A binder for this HTH marR-type domain-containing protein faces a surface of mixed chemistry. Nonpolar side chains on several helices and a loop lie among charged and hydroxyl-bearing ones. Covering the nonpolar groups is favorable, but a polar group that loses its water in the process needs a new partner. The structures and binding outcomes described here all come from computation, and none has been measured.

The target sequence is: MHEHRIGYLIKGVQQAIRHRMDDELRHLNLSTSQYAALSALERSDRLSNAEMARACFVTPQTMQQLVKGLEREDWIERCPHPEHGRIIQTRLTASGRAVLDQAHRLVDAIEEAMVEGLSEQERDRLATDLKRCQSNLGHHRSV

The starting design, a 70-residue minibinder with two helices, is: GESLPETHERVADEAYPELDKWLRRIDAVDADGGLGGEEKARRRNALLAEMHPYEDDMIFIAIMLMRAMR

Co-folded model of the target and the binder:
């Protein structure tokens, strides 16, 4: 039981991924918050500040500050909404797409390092077991 | 008191159940056909403000969700 406190192990892995992500992205002069915002723009060609804030689970004020920094780095650019001229949308520049691609590769490497030494079957089992744990806790929300 | 690992485990349990509940509230606002766009935005912003103290955790979760969809 002590050696298999599953909740503790899950928390430890989550914290390790987050720490490694922060460290690796810093090498690109990119914060975790900036990576989130660029990722949202990759998924949707154009977003308003309000839409970006919702996608990243932050307040509009926090997103406004992030957008200023991203624009200063030339990673995003403003574009007027084609049908609603008062709405300013944001999209990735070529430079922003390039840094985002590098960030994705770094995070991919972190995720691969996490499961190094596990066979494909062990990785599949790990994923299945974790999904079951989530289902056991999530399916009880009706109570 | 609590050891450091026990403190981290307790905080995680408290945050994750509330996140799922909170996400369902956001989804309910978005799905409400009786609300106009301005009212949806107002209610969404209020819900986001509730989670502001956990903003760094929320950013990490948003990243992991978006990556899962890649």
């Amino acid at each position: 039981m002590h050696e298999h406190r599953i909740g503790y192990l899950i928390k430890g892995v989550q914290q390790a991924i987050r720490h490694r992500m922060d460290d690796e992205l810093r090498h690109l002069n990119l914060s975790t918050s900036q990576y989130a915002a660029l990722s949202a723009l990759e998924r949707s060609d154009r977003l308003s500040n309000a839409e970006m804030a919702r996608a990243c689970f932050v307040t509009p004020q926090t997103m406004q500050q992030l957008v200023k920094g991203l624009e200063r780095e030339d990673w995003i650019e403003r574009c007027p909404h084609p049908e609603h001229g008062r709405i300013i949308q944001t999209r990735l520049t070529a430079s922003g797409r390039a840094v985002l691609d590098q960030a994705h590769r770094l995070v991919d490497a972190i995720e691969e390092a996490m499961v190094e030494g596990l066979s494909e079957q062990e990785r599949d089992r790990l994923a299945t077991d974790l999904k079951r744990c989530q289902s056991n806790l999530g399916h009880h929300r009706s109570v | 008191g609590e050891s450091l690992p026990e403190t981290h485990e307790r905080v995680a349990d408290e945050a994750y159940p509330e996140l799922d509940k909170w996400l369902r509230r956001i989804d309910a606002v978005d799905a409400d056909g009786g609300l106009g766009g301005e009212e949806k935005a107002r209610r969404r912003n209020a819900l986001l403000a509730e989670m502001h103290p956990y903003e760094d955790d929320m950013i990490f979760i948003a990243i992991m969700l978006m990556r899962a969809m890649r």

Each mutant is made from the best design so far and compared with it.

If the binder takes on M66→F, its engagement with the target is predicted to be preserved. On the binder's second helix, M66 lies against target A36, S39, A40 and R43. The ring keeps S39 and A40 and trades the others for target A55. Binder L4 and H8 also gain contacts, while P5 and A12 lose theirs with target Y8 and K11. The exchanges appear to balance, and the substitution is not kept.

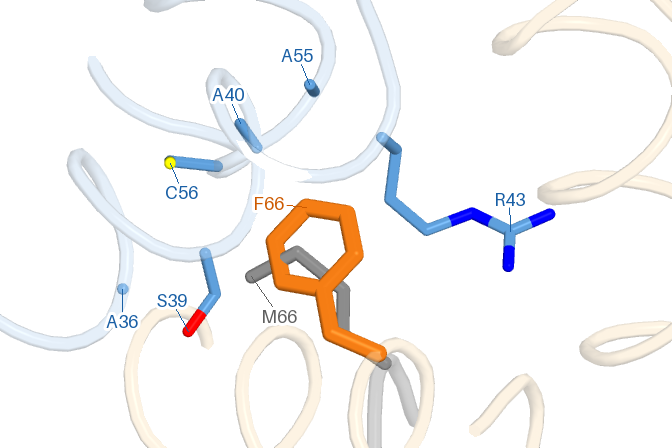
M66→F near target A36, S39, A40, R43 and A55, with the old side chain gray, the new one orange and target residues blue. Only one of the repeated predictions is pictured each time, with dashes for its possible hydrogen bonds; the text counts only contacts that most of the models share.

The E55→K mutant shows poorer predicted binding. Binder E55, in the second helix, rests against target V58 and hydrogen-bonds to T62 and the backbone of T59. The mutant cannot be placed reliably, so its contacts are unknown. A plausible explanation is that lysine cannot accept hydrogen bonds as a carboxylate does. E55 stays.

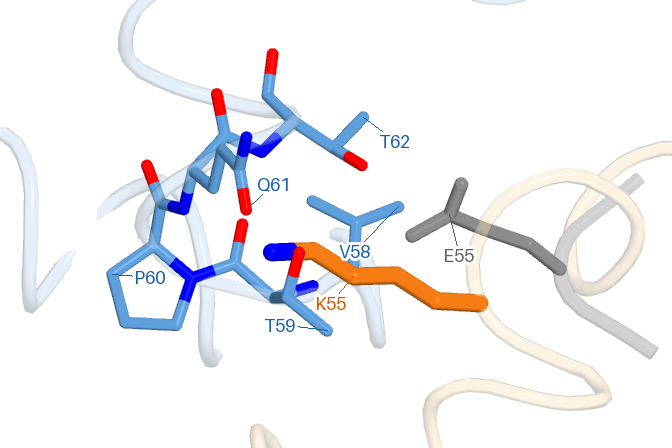
E55→K laid onto the earlier design's pose, beside target V58 through T62.

D57→E in the second helix has a neutral influence on modelled binding. Either acid forms a salt bridge with target R18, although the pose shifts and binder P5 and A12 lose their contacts. The flexible arginine probably accommodates the extra methylene. The design keeps D57.

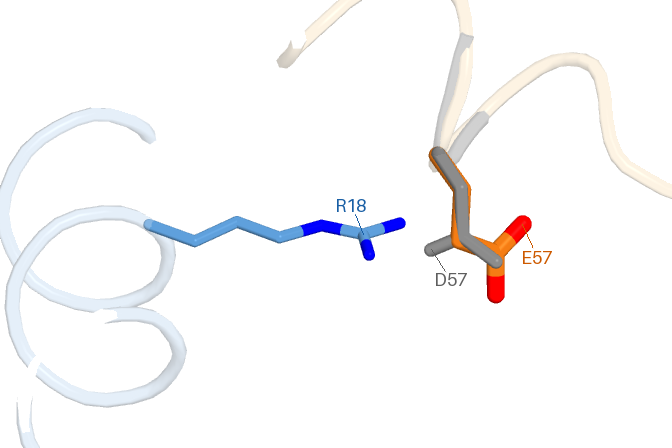
D57→E beside target R18.

With R24→K in the first helix, engagement is expected to be preserved. Binder R24 only grazes target R141, and lysine has no lasting partner. Binder A12 loses target K11, but little else seems at stake in this exchange of positive side chains, which is not adopted.

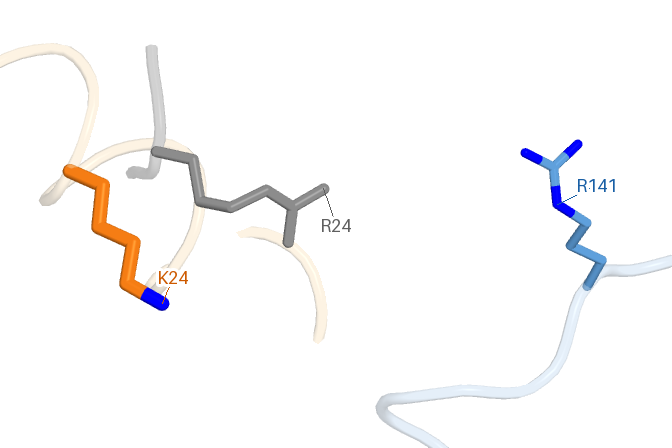
R24→K with target R141.

The R67→V mutant shows poorer computed binding. Near the end of the second helix, binder R67 hydrogen-bonds to target Y35, lies along V107 and forms salt bridges with D108 and E111. Valine, short and nonpolar, merely brushes Y35 and V107, and binder P5 and A12 also disengage. Losing the polar network is the likely cost, and arginine stays.

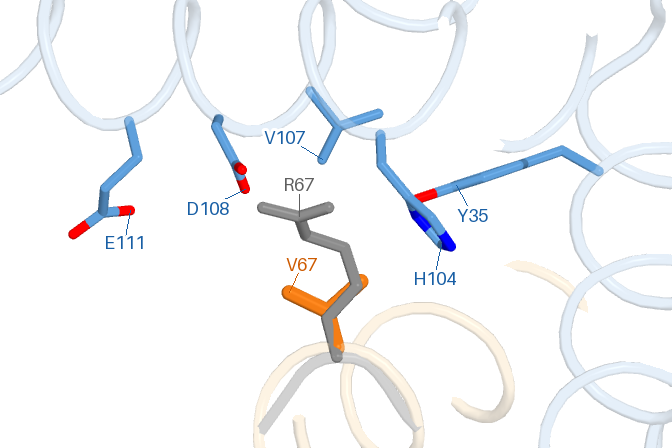
R67→V among target Y35, H104, V107, D108 and E111.

R67→Q is predicted to disfavor binding. Glutamine keeps the hydrogen bond to target Y35 and the contact with V107, but engages neither D108 nor E111. Elsewhere, binder I61 replaces L23 against target F57. Reaching Y35 and V107 is apparently insufficient without a bond to the acids, and the mutant is set aside.

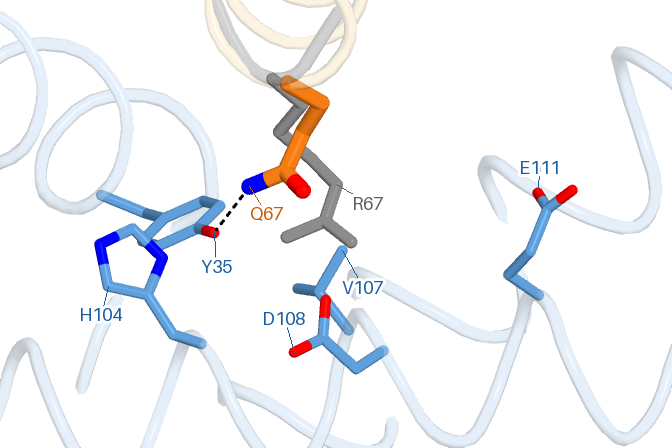
R67→Q among target Y35, H104, V107, D108 and E111.

If the first helix takes on D20→N, modelled engagement stays about the same. Binder D20 makes only glancing contact with target R141, and the neutral amide finds no steady partner. The pose shifts, bringing binder H8 against target F57 and releasing P5 and A12. The charge seems to matter little, and the substitution is not carried forward.

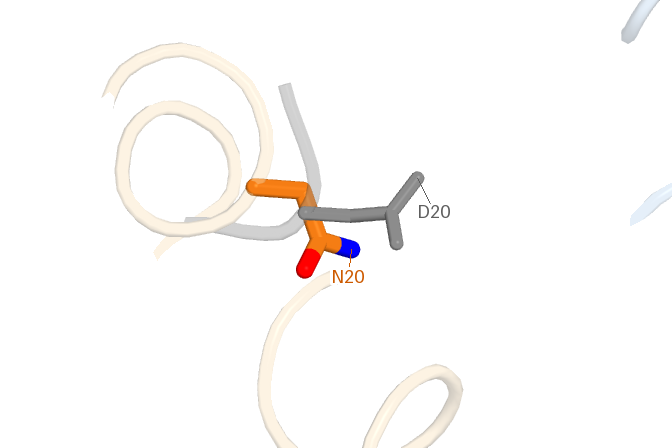
D20→N, with the old binder laid onto the new pose and no target residue close enough to draw.

The R70→I mutant shows poorer predicted binding. R70, the binder's last residue, leans on target H104. No dependable pose emerges for the mutant, so we can only infer that a branched hydrocarbon suits this polar neighborhood less well than a long, charged side chain. R70 stays.

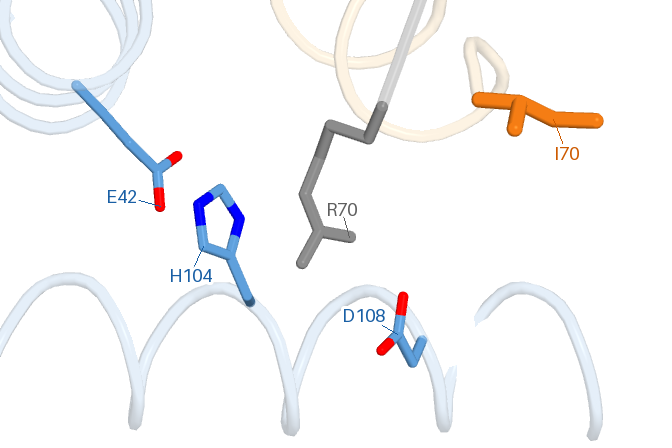
R70→I laid onto the earlier design's pose, near target E42, H104 and D108.

R67→K disfavors binding in the model. Lysine retains the contact with target V107 and the salt bridge to D108, but loses Y35 and E111. As the pose shifts, binder R70 gains a hydrogen bond to target H104, and P5 and A12 lose their contacts. Positive charge alone seems insufficient, perhaps because one amino group cannot span the partners that arginine's broad guanidinium reaches. The starting design remains the best design so far.

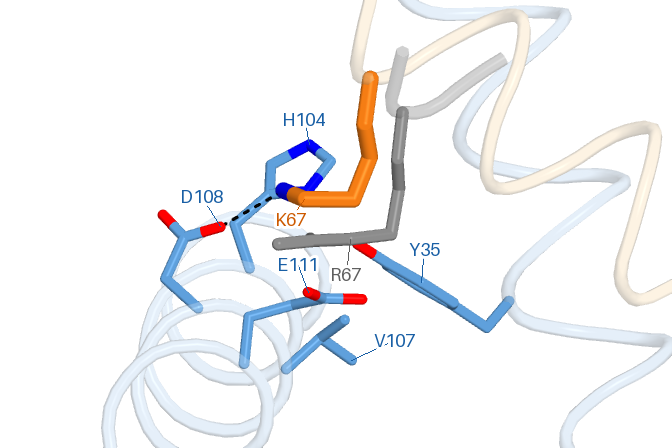
R67→K among target Y35, H104, V107, D108 and E111.

If the binder takes on Y16→Q, its engagement is predicted to be greatly enhanced. In the first helix, Y16 hardly reaches target Q14, and glutamine has no steady target contact, so local contacts do not explain the gain. The pose shifts, however. Binder H8 settles against target A55 and F57 and hydrogen-bonds to the A55 backbone, while binder P5, A12 and L23 give up target Y8, K11 and F57, respectively. Removing the bulky ring may let the helix seat better, though similar H8 contacts arise with M66→F and D20→N without benefit. This mutant becomes the best design so far.

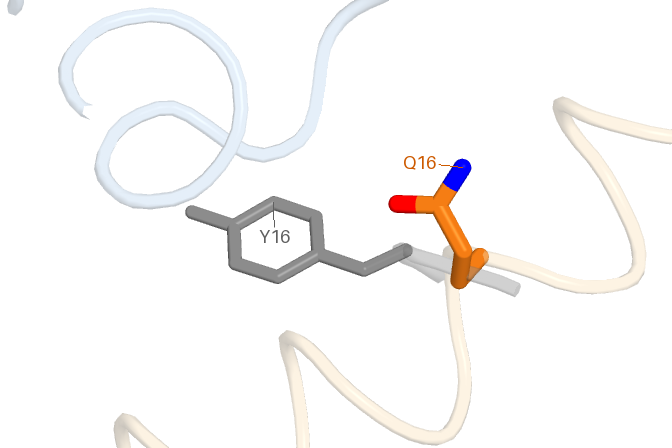
Y16→Q, with the old binder laid onto the new pose and no target residue close enough to draw.

The P53→A mutant, built on Y16→Q, shows better computed binding. Neither residue at this second-helix position holds a contact with the target. Nearby, the backbone of binder D56 picks up a hydrogen bond to target R18, one also seen in the starting design. Proline restricts the backbone and lacks an amide hydrogen, so alanine may allow a more favorable helical geometry. Both substitutions are carried forward.

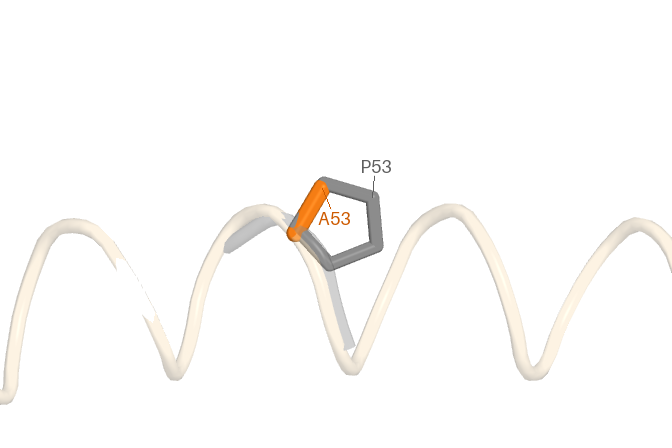
P53→A, with no target residue close enough to draw.

F60→Y in the second helix has a neutral influence on predicted binding. Binder F60 nestles among target Q14, I17, R18 and M21. Tyrosine keeps R18 and M21, exchanges Q14 and I17 for T32, and hydrogen-bonds to target D22. The new bond may just offset the lost packing and the cost of desolvating a hydroxyl. F60 is retained.

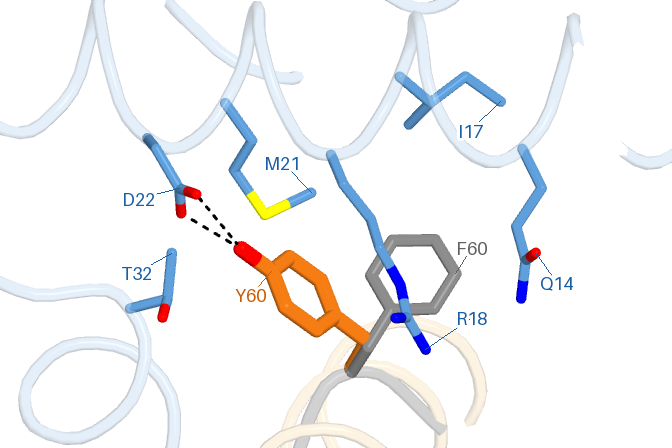
F60→Y among target Q14, I17, R18, M21, D22 and T32.

With E14→A in the first helix, engagement is expected to be preserved. Neither glutamate nor alanine contacts the target consistently, which probably explains why removing the charge matters so little. The best design so far is unchanged.

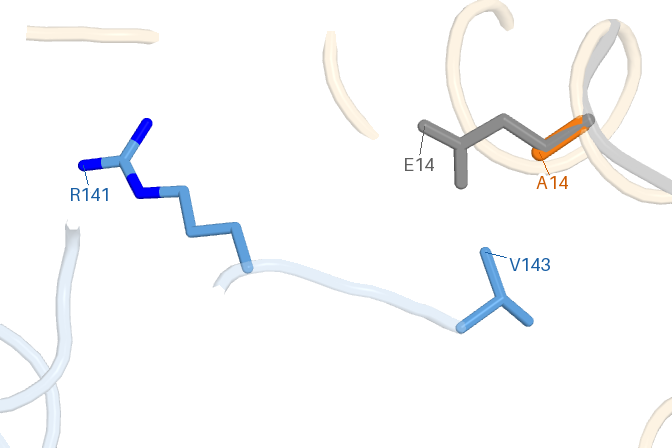
E14→A with target R141 and V143.

The R67→H mutant shows essentially unchanged binding in the model. Histidine gives up the salt bridges but hydrogen-bonds to both target Y35 and D108 and still touches V107, while binder F60 loses target M21. Arginine also links Y35 to D108, whereas valine, glutamine and lysine do not, so this link may matter more than charge. The inference is tentative, because those three are tested without Y16→Q/P53→A. Arginine is kept.

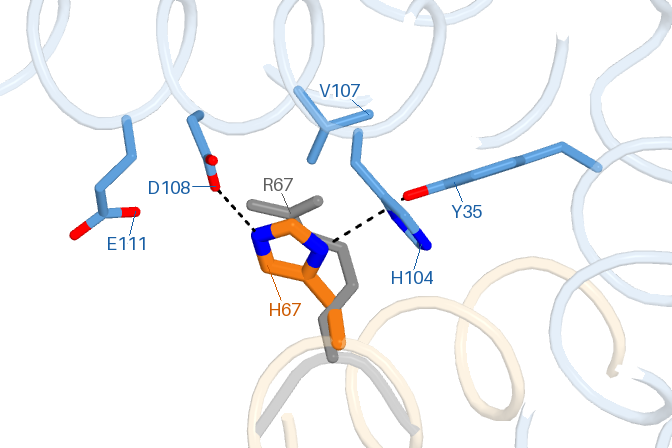
R67→H among target Y35, H104, V107, D108 and E111.

I61→F in the second helix is computed to have a neutral influence on binding. Both side chains only skim target F57, so the larger ring appears to add no useful packing. The backbone bond from binder D56 to target R18 is lost without evident penalty, which cautions against crediting that bond alone for the effect of P53→A. I61 stays.

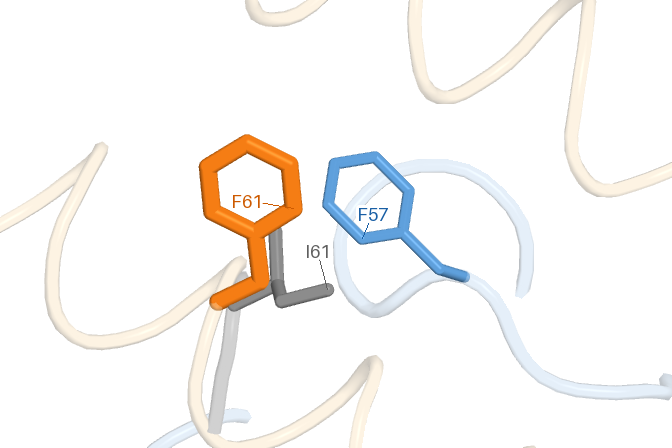
I61→F beside target F57.

If the binder takes on E14→Y, its predicted engagement is preserved. Like glutamate and alanine, tyrosine finds no steady partner on the target, suggesting that this position tolerates varied size and charge. The substitution is not adopted.

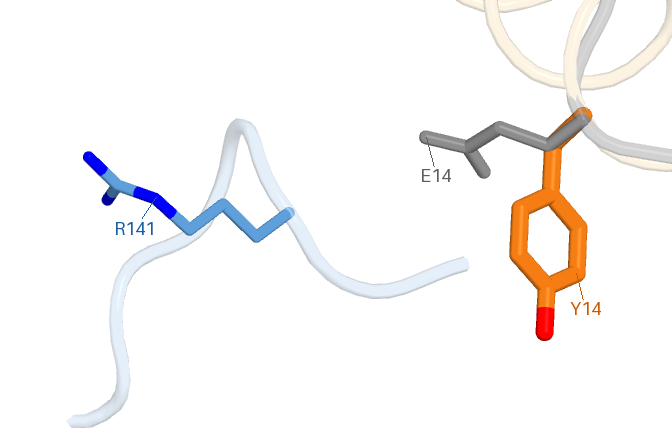
E14→Y with target R141.

The best design overall is Y16→Q/P53→A. It is predicted to bind far better than the starting design, and its interface is modelled with confidence.

Its sequence is: GESLPETHERVADEAQPELDKWLRRIDAVDADGGLGGEEKARRRNALLAEMHAYEDDMIFIAIMLMRAMR

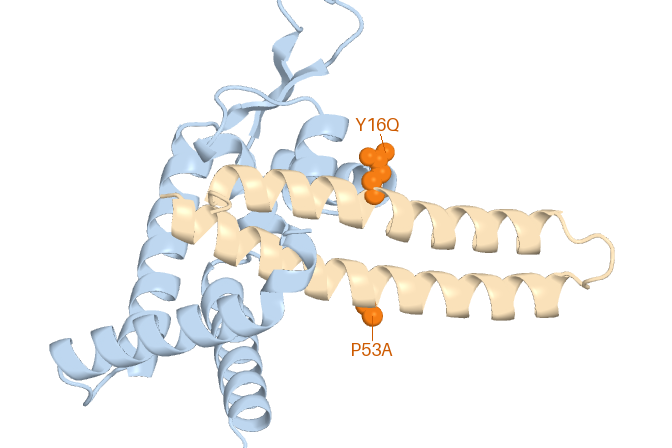
The whole final complex, with the target pale blue, the binder pale orange and the side chains of Y16→Q/P53→A as orange spheres.

For this target, the predictions favor a helix with a nonpolar face and well-matched polar groups around it. Binder F60 sets an aromatic ring against target Q14, I17, R18 and M21, where tyrosine also serves. Binder I59, I63 and M66 supply hydrophobic bulk along the target stretch from T32 to R43, with phenylalanine tolerated at 66. Binder M58, A62 and L65 gather around target F57, joined by H8, V11 and A12 from the first helix, although these positions are not tested by substitution.

Among the polar contacts, the predictions favor a hydrogen-bond acceptor such as glutamate at binder position 55 for target T59 and T62, and an acid of either length at 57 for target R18. Binder E9 and D13 likewise pair with target R54. Position 67 appears to need a side chain that bonds to both target Y35 and D108, as arginine and histidine do, and arginine at 70 meets target E42 and H104. Away from direct contact, the models prefer glutamine to tyrosine at binder position 16 and alanine to proline at 53. The changes they advise against are reversing the charge at 55, placing isoleucine at 70, and giving 67 a side chain that leaves either target Y35 or D108 without its bond.